Interviewer: How does a nanobody cover the greasy patches of a protein surface without burying nearby charges unpartnered? That is the problem posed by our target, the Stage 0 sporulation protein A homolog from Clostridia.

The target sequence is: MERCKVMVVDDQLWVRTMLLEALSSSGYLTFGVSNGKDALKMVHQEKPDIALIDMTIPGIDGFTLLAHLKKEKPDVAAIFMSGSSDMEYIDRARREGASGFLVKPFDMEELKSVLEELSTTLDLASRGEDRWEKDSGMGPMIS

The starting nanobody is: QVQLQESGGGLVQAGGSLRLSCAASGNILSIVAIGWYRQAPGKEREFVAAILFDDRIRYADSVKGRFTISRDNAKNTVYLQMNSLKPEDTAVYYCASGGLGYWGQGTQVTVSS

Predicted complex (target, then binder):
Amino acid sequence: MERCKVMVVDDQLWVRTMLLEALSSSGYLTFGVSNGKDALKMVHQEKPDIALIDMTIPGIDGFTLLAHLKKEKPDVAAIFMSGSSDMEYIDRARREGASGFLVKPFDMEELKSVLEELSTTLDLASRGEDRWEKDSGMGPMIS
Amino acid sequence: QVQLQESGGGLVQAGGSLRLSCAASGNILSIVAIGWYRQAPGKEREFVAAILFDDRIRYADSVKGRFTISRDNAKNTVYLQMNSLKPEDTAVYYCASGGLGYWGQGTQVTVSS
Repeated sequence: MERCKVMVVDDQLWVRTMLLEALSSSGYLTFGVSNGKDALKMVHQEKPDIALIDMTIPGIDGFTLLAHLKKEKPDVAAIFMSGSSDMEYIDRARREGASGFLVKPFDMEELKSVLEELSTTLDLASRGEDRWEKDSGMGPMIS
Repeated sequence: QVQLQESGGGLVQAGGSLRLSCAASGNILSIVAIGWYRQAPGKEREFVAAILFDDRIRYADSVKGRFTISRDNAKNTVYLQMNSLKPEDTAVYYCASGGLGYWGQGTQVTVSS
């Protein structure tokens, strides 16, 4: 299997640096950006498999950023990082097509577990030639 | 850590239905996907169905059209509705969060002729 490529989007230098170092040590190809404009450029150039997106990036909300990233690479798997565990916020992340959600503070074992699970899930989809499908044609499932 | 607990297994006649439940607890927001796997005696564990965080769903070909996976986020529970059951569906069913994930203890499903 190719090494999974992870883009980290976080405006705080030490957080970004720490995440990049930890993930690189775990065998991921990693790179970081500090803003939404650079994230869009780098998705086009680097074609990351996974994007870790801090929800508090100045100048753009994370949902808007996700929508733009998916226009560049529709199969990018986005994991939001947020200080908020508000269920309405998490439910919106599901609806907008995020692949996961991490509530700060989270430890590195939690992050690694989420990424390993996601990498395995992406690999399963490609092996069967089946693609993961939304619950299409069913209408609203949320009661 | 995440804990997964299956329930709903049992004995059913061919053509019948069962609904399995998988209740999740612990760091549940770290779960990217929950899936159902099954293992018949003397066979390897095989994939049945999975649901992702964003509600994308995948089924094994052998169960497509007969089984339906769904999720109740308020209860942190994933369901597997199994219809038109066949004797070859007899197995211990496990729910798991993929990868190196967390596994439940399993629930027996037995489909009699």

Designer: Every structure and outcome here is computed, with binding predicted by scoring modelled interfaces, and nothing is measured. Numbering runs sequentially along each chain, with no antibody scheme. Swaps are always in the nanobody, which starts without a reliable pose.

Interviewer: The first round changes CDR2: phenylalanine 53 to tryptophan, arginine 56 to tryptophan and arginine 58 to tryptophan.

Designer: The variant is inferior to the start by the score. It adds aromatic bulk and removes two positive charges, but still finds no dependable placement.

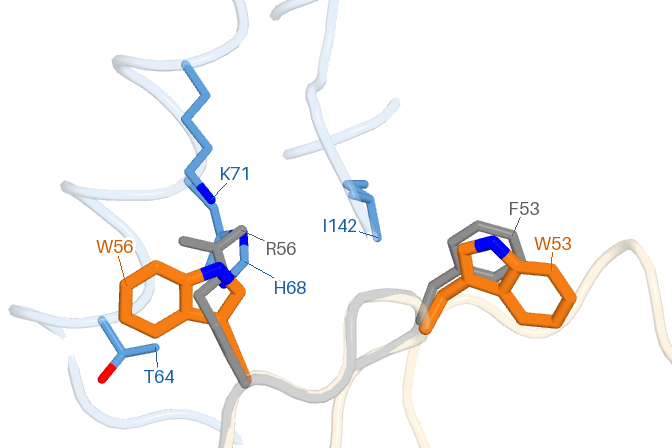
Phenylalanine 53 and arginine 56 to tryptophan near target Thr64, His68 and Lys71, old binder overlaid on the new pose, with old side chains gray, new ones orange and target residues blue. Only one of the repeated predictions is pictured each time, with dashes for its possible hydrogen bonds; the text counts only contacts that most of the models share.

Interviewer: What about isoleucine 51 to valine, leucine 52 to aspartate and aspartate 55 to serine, also in CDR2?

Designer: That underperforms in silico. The loop loses hydrophobic surface and its negative charge moves, but with no settled pose, contacts cannot explain the result.

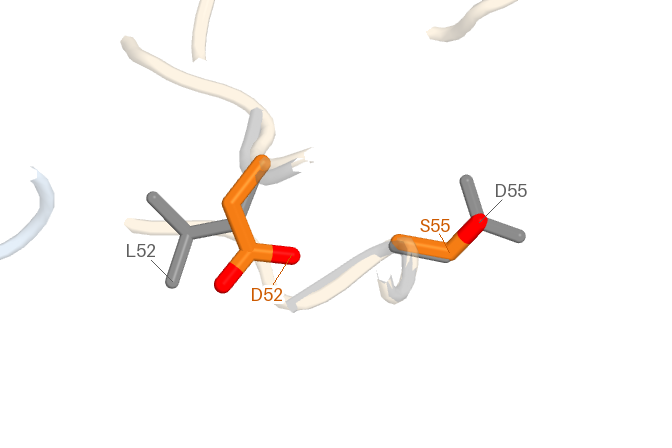
Leucine 52 to aspartate and aspartate 55 to serine, old binder overlaid on the new pose, with no target residue close enough to draw.

Interviewer: And leucine 29 to alanine in CDR1, with aspartate 54 to valine and isoleucine 57 to serine in CDR2?

Designer: By the score, it is inferior. Two greasy side chains shrink, an acid turns greasy, and the placement stays uncertain.

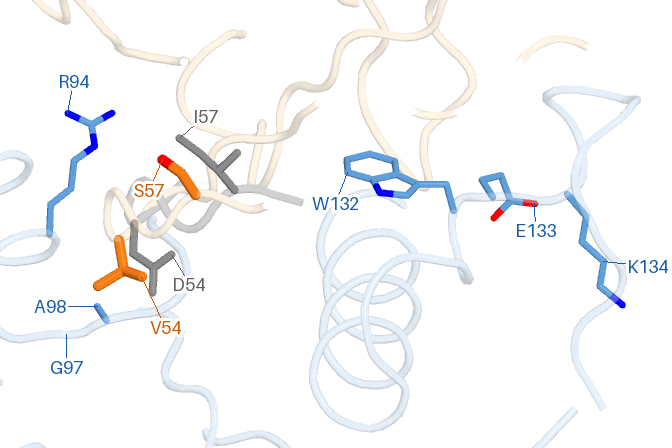
Aspartate 54 to valine and isoleucine 57 to serine, with target Arg94, Gly97, Ala98 and Trp132.

Interviewer: Next come valine 32 to alanine in CDR1, and arginine 56 to threonine and arginine 58 to leucine in CDR2.

Designer: These underperform the start in silico. Trimming the valine and removing both charges yields no trustworthy interface.

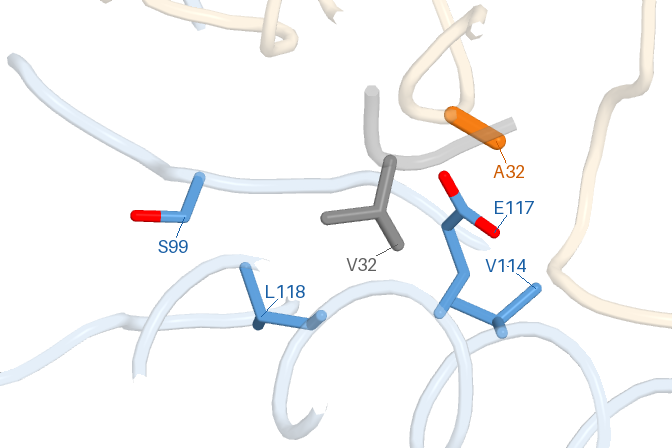
Valine 32 to alanine, with target Ser99, Val114, Glu117 and Leu118.

Interviewer: How about one swap per loop: asparagine 27 to histidine, arginine 58 to glutamine and glycine 98 to phenylalanine?

Designer: The result is inferior by the score. New rings in CDR1 and CDR3 and a neutral amide in CDR2 leave the pose unresolved.

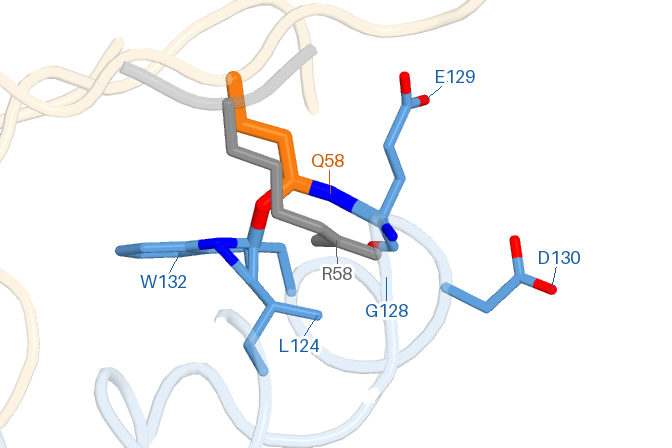
Arginine 58 to glutamine, with target Leu124, Glu129, Asp130 and Trp132.

Interviewer: Then leucine 29 to asparagine, aspartate 54 to glutamate and, in CDR3, glycine 99 to aspartate?

Designer: In silico it underperforms, so the start remains the best design so far. The loops become more polar and acidic, with no reliable contacts to interpret.

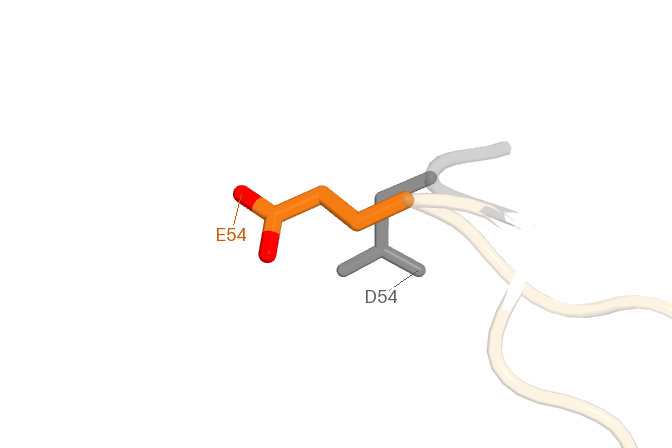
Aspartate 54 to glutamate, old binder overlaid on the new pose, with no target residue close enough to draw.

Interviewer: What of serine 30 to arginine and alanine 33 to isoleucine in CDR1, with leucine 52 to valine in CDR2?

Designer: This outperforms the start in silico by a wide margin, and all three swaps carry forward. A credible pose appears. The nanobody's Arg30 forms a salt bridge with target Glu110 and a hydrogen bond to the backbone of target Pro105. Ile33 rests against the target's helical Glu117 and Leu118, while Val52 nestles against target Ser99, Leu118, Thr121 and Leu122. A charge pair beside branched hydrophobic packing plausibly fixes the orientation, though no swap can take sole credit.

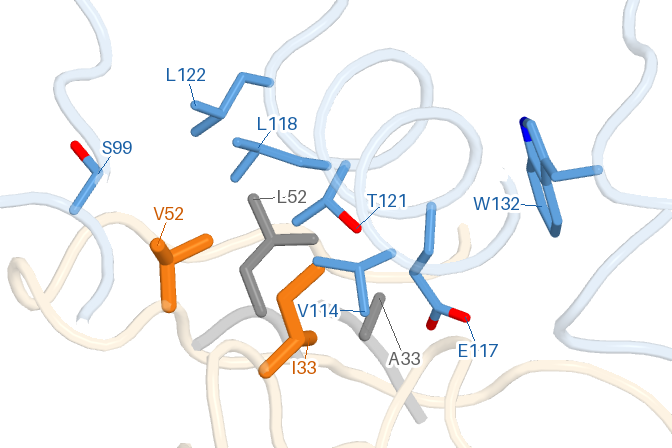
Leucine 52 to valine and alanine 33 to isoleucine, with target Ser99, Glu117, Leu118, Thr121 and Leu122.

Interviewer: From there, what do leucine 29 to serine, arginine 56 to serine and glycine 99 to alanine do?

Designer: They make it far inferior by the score, and the pose is lost. Before, the nanobody's Leu29 lies against target Ser85, Met87 and Ile90, and Gly99 skims the helix bearing target Glu117. Arg56, despite nearby target Lys70, hydrogen-bonds to target Ser99 and the Asp75 backbone and leans on Leu122. Serine is probably too short to replace that reach.

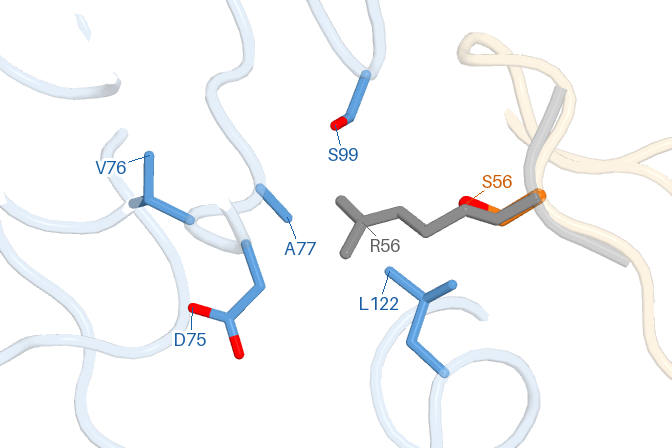
Arginine 56 to serine, overlaid on the earlier pose, with target Asp75, Val76, Ser99 and Leu122.

Interviewer: Consider valine 52 to tyrosine, phenylalanine 53 to tyrosine and, in CDR3, serine 97 to methionine.

Designer: The combination underperforms heavily in silico, with no firm pose. The nanobody's Ser97 has no lasting contact to lose, but Phe53 lies against target Ile90, Ala93, Arg94, Ala98, Ser99 and Gly100. A hydroxyl there may lack a partner, or a ring may overfill the space that Val52 occupies.

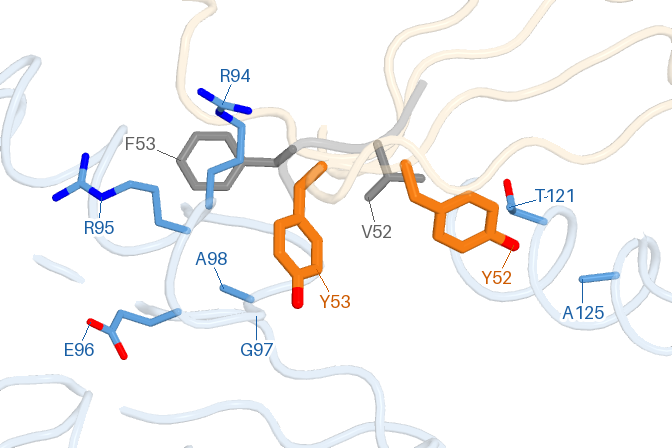
Phenylalanine 53 and valine 52 to tyrosine, with target Arg94, Gly97, Ala98 and Thr121.

Interviewer: And isoleucine 28 to arginine in CDR1, phenylalanine 53 to leucine in CDR2 and leucine 100 to phenylalanine in CDR3?

Designer: That is superior by the score and becomes the best design so far. The nanobody's Phe100 keeps leucine's contacts with target Glu110 and Val114 and adds Leu102, perhaps because a ring spans more surface. Leu53 retains only target Arg94, Ser99 and Gly100, and position 28 makes no steady contact either way.

Elsewhere, Arg30 reaches target Leu102 and Ile31 gains a backbone-to-backbone hydrogen bond with target Phe101. Val52 loses target Leu122. In the framework, Asn73 loses a hydrogen bond to target Arg94, while Arg71 escapes that residue's like charge. The gain belongs to the whole set.

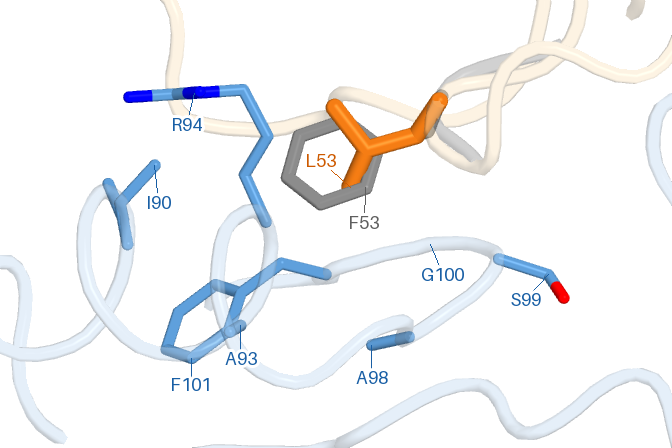
Phenylalanine 53 to leucine, with target Ile90, Ala93, Arg94, Ser99 and Gly100.

Interviewer: What follows from leucine 29 to phenylalanine, arginine 30 to leucine and valine 52 to aspartate?

Designer: A design that is far inferior by the score and has no reliable pose. The nanobody's Leu29 only grazes the target strand from Phe101 to Val103, so the other swaps look more suspect. Leucine cannot reproduce Arg30's bonds to target Glu110 and Pro105, and aspartate would put a charge where Val52 meets target Leu118.

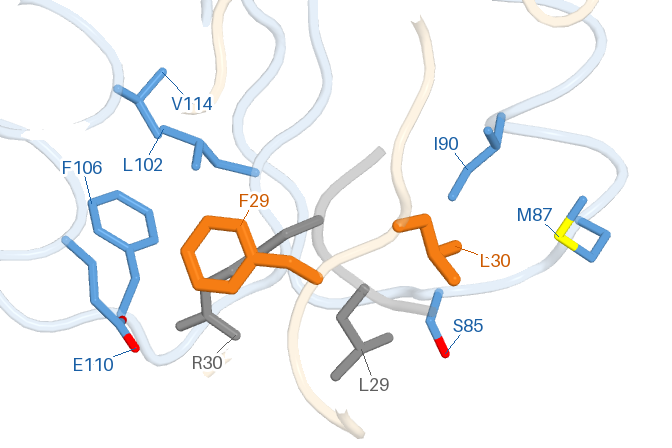
Arginine 30 to leucine and leucine 29 to phenylalanine, with target Met87, Ile90, Leu102, Phe106 and Glu110.

Interviewer: Suppose leucine 29 to phenylalanine comes with arginine 56 to histidine and glycine 99 to glutamine.

Designer: It underperforms sharply in silico, and the placement dissolves. Histidine probably cannot reach the backbone of target Asp75 and Val76 as Arg56 does. The nanobody's Gly99 hydrogen-bonds through its backbone to target Glu117, an approach that a side chain might disturb. The ring at 29 could also contribute.

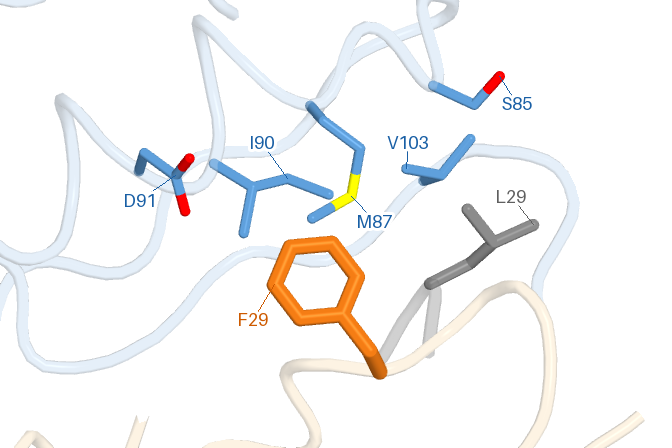
Leucine 29 to phenylalanine, overlaid on the earlier pose, with target Ser85, Met87, Ile90 and Val103.

Interviewer: How do isoleucine 31 to phenylalanine in CDR1, leucine 53 to phenylalanine in CDR2 and glycine 98 to lysine in CDR3 fare?

Designer: They outperform the best design so far in silico, and all are kept. The nanobody's restored Phe53 regains target Ile90, Ala93 and Ala98, a plausible source of the gain, though it is not isolated. Phe31 only brushes target Gly100 and Phe101, giving up Ile31's backbone bond. Lys98 merely grazes target Glu117, whereas glycine skims both it and Val114, and no salt bridge appears. Arg30 loses target Leu102.

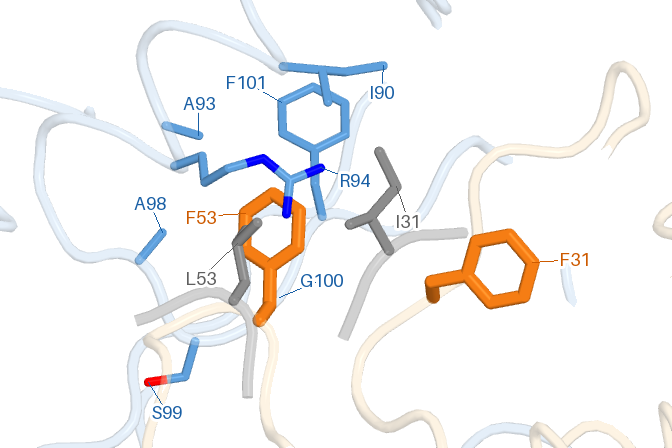
Leucine 53 and isoleucine 31 to phenylalanine, with target Ile90, Ala93, Arg94, Ala98, Gly100 and Phe101.

Interviewer: What about three reversions in CDR1: arginine 28 to isoleucine, phenylalanine 31 to isoleucine and isoleucine 33 to alanine?

Designer: By the score, that is much inferior. The pose shifts, and the nanobody's positions 28 and 31 lose their faint contacts. Ala33 keeps target Glu117 but trades Leu118 for Thr121. Leu29, Val32 and Val52 gain some packing, yet Phe53 slips off target Ile90 and Ala93, and Gly99 loses its hydrogen bond. Since both isoleucines are present when the pose first appears, I suspect the small alanine.

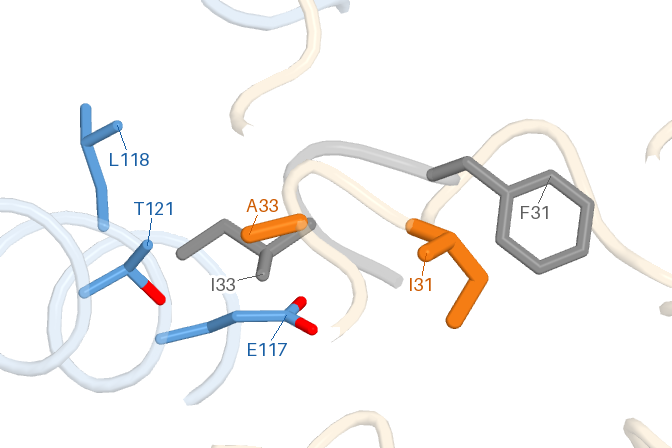
Isoleucine 33 to alanine and phenylalanine 31 to isoleucine, with target Glu117, Leu118 and Thr121.

Interviewer: Take leucine 29 to phenylalanine, phenylalanine 31 to tyrosine and phenylalanine 53 to glutamate.

Designer: This underperforms greatly in silico, leaving no dependable pose. The nanobody's Leu29 and Phe31 touch the target only lightly, whereas Phe53 covers a largely nonpolar patch. Glutamate there would likely be costly to bury, even with target Arg94 nearby.

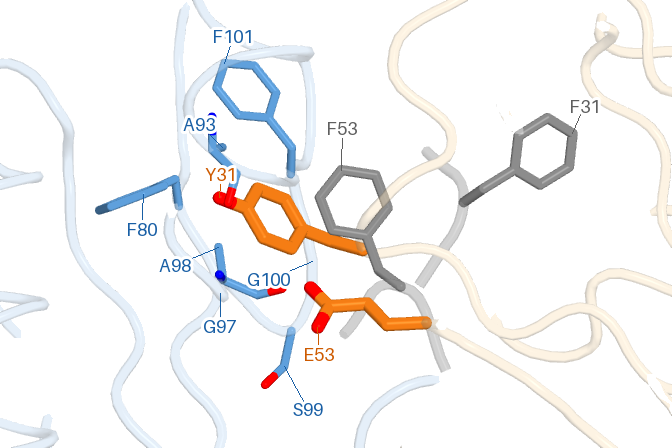
Phenylalanine 53 to glutamate and phenylalanine 31 to tyrosine, overlaid on the earlier pose, with target Ala93, Ala98, Gly100 and Phe101.

Interviewer: And valine 32 to alanine, arginine 56 to methionine and glycine 99 to serine?

Designer: Far inferior by the score, with the pose gone. Alanine would cover less of target Leu102, Val114 and Leu118 than the nanobody's Val32 does. Methionine is long but cannot donate Arg56's hydrogen bonds, and serine may upset Gly99's backbone bond to target Glu117. Any of these could matter.

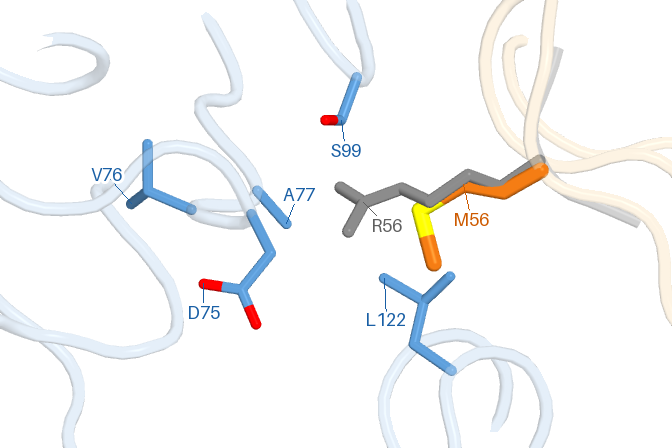
Arginine 56 to methionine, overlaid on the earlier pose, with target Asp75, Val76, Ser99 and Leu122.

Interviewer: What happens with arginine 28 to tyrosine, leucine 29 to glutamine and isoleucine 33 to threonine?

Designer: The design underperforms by a lot in silico, and its pose moves. The nanobody's position 28 trades a glancing contact with target Pro105 for equally light ones with Met87 and Arg94, while Gln29 stays peripheral. Thr33 keeps target Glu117 but loses Leu118, and Phe100 loses target Glu110. As with alanine, a smaller, less greasy residue at 33 seems unable to hold that leucine.

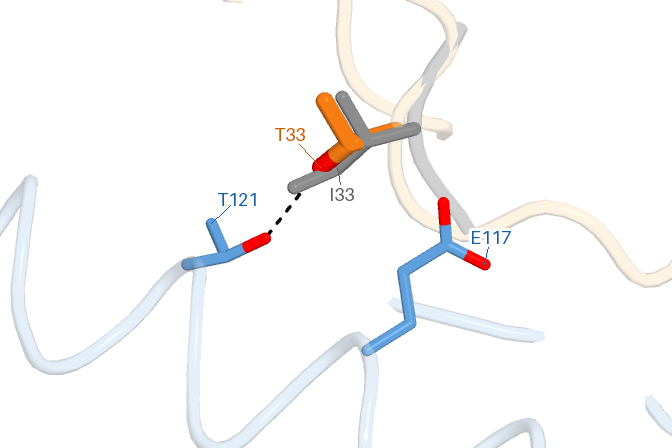
Isoleucine 33 to threonine, old binder overlaid on the new pose, with target Glu117 and Thr121.

Interviewer: How about arginine 30 to methionine, aspartate 54 to leucine and phenylalanine 100 to threonine?

Designer: The score puts it as far inferior, and no reliable pose survives. Methionine cannot form the nanobody's salt bridge to target Glu110, leucine cannot supply Asp54's hydrogen bond to target Ser99, and threonine offers much less surface than Phe100 to target Leu102 and Val114. Each loop plausibly loses a foothold.

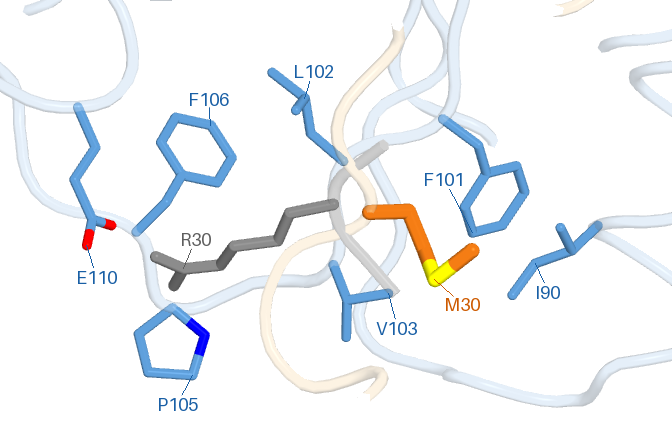
Arginine 30 to methionine, with target Leu102, Pro105, Phe106 and Glu110.

Interviewer: Which design comes out best overall?

Designer: The one from round thirteen, far superior to the start by the score and with a confidently predicted interface. It carries Arg28, Arg30, Phe31, Ile33, Val52, Lys98 and Phe100 as its changes.

Its sequence is: QVQLQESGGGLVQAGGSLRLSCAASGNRLRFVIIGWYRQAPGKEREFVAAIVFDDRIRYADSVKGRFTISRDNAKNTVYLQMNSLKPEDTAVYYCASKGFGYWGQGTQVTVSS

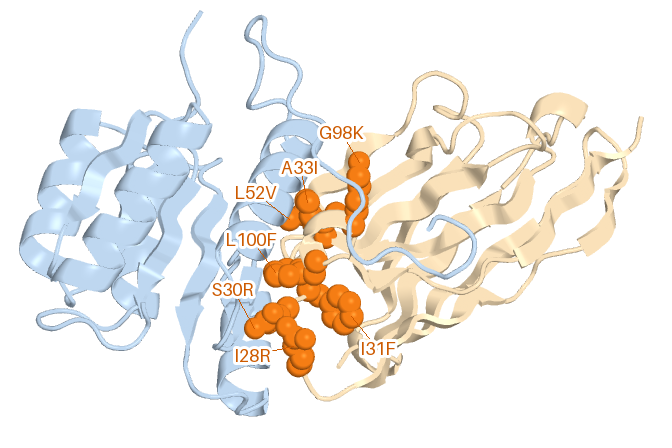
The final complex, with the target pale blue, the binder pale orange and side chains that differ from the start as orange spheres.

Interviewer: So what does this target want from a binder?

Designer: The predictions favor a hydrophobic center with polar anchors around it. The nanobody's Val32, Ile33 and Val52 converge on target Leu118 with compact, branched side chains. Phe100 covers target Leu102 and Val114, and Phe53 spans the patch from target Ile90 to Gly100, although leucine is tolerated at 53.

Around them, the models favor long hydrogen-bond donors: Arg30 for target Glu110 and Pro105, Arg56 for the backbone of target Asp75 and Val76, and Arg58 for that of target Thr120. Asp54 bonds to target Ser99, framework Asn73 to target Arg94, and Gly99's backbone to target Glu117.

The predictions argue against acids at the nanobody's positions 52 and 53, shrinking 32, 33 or 100, replacing Arg30 or Arg56, and adding a side chain at 99. Every variant that replaces Leu29 also underperforms, despite its light final contacts. Because the swaps always come in groups, each of these preferences remains an inference.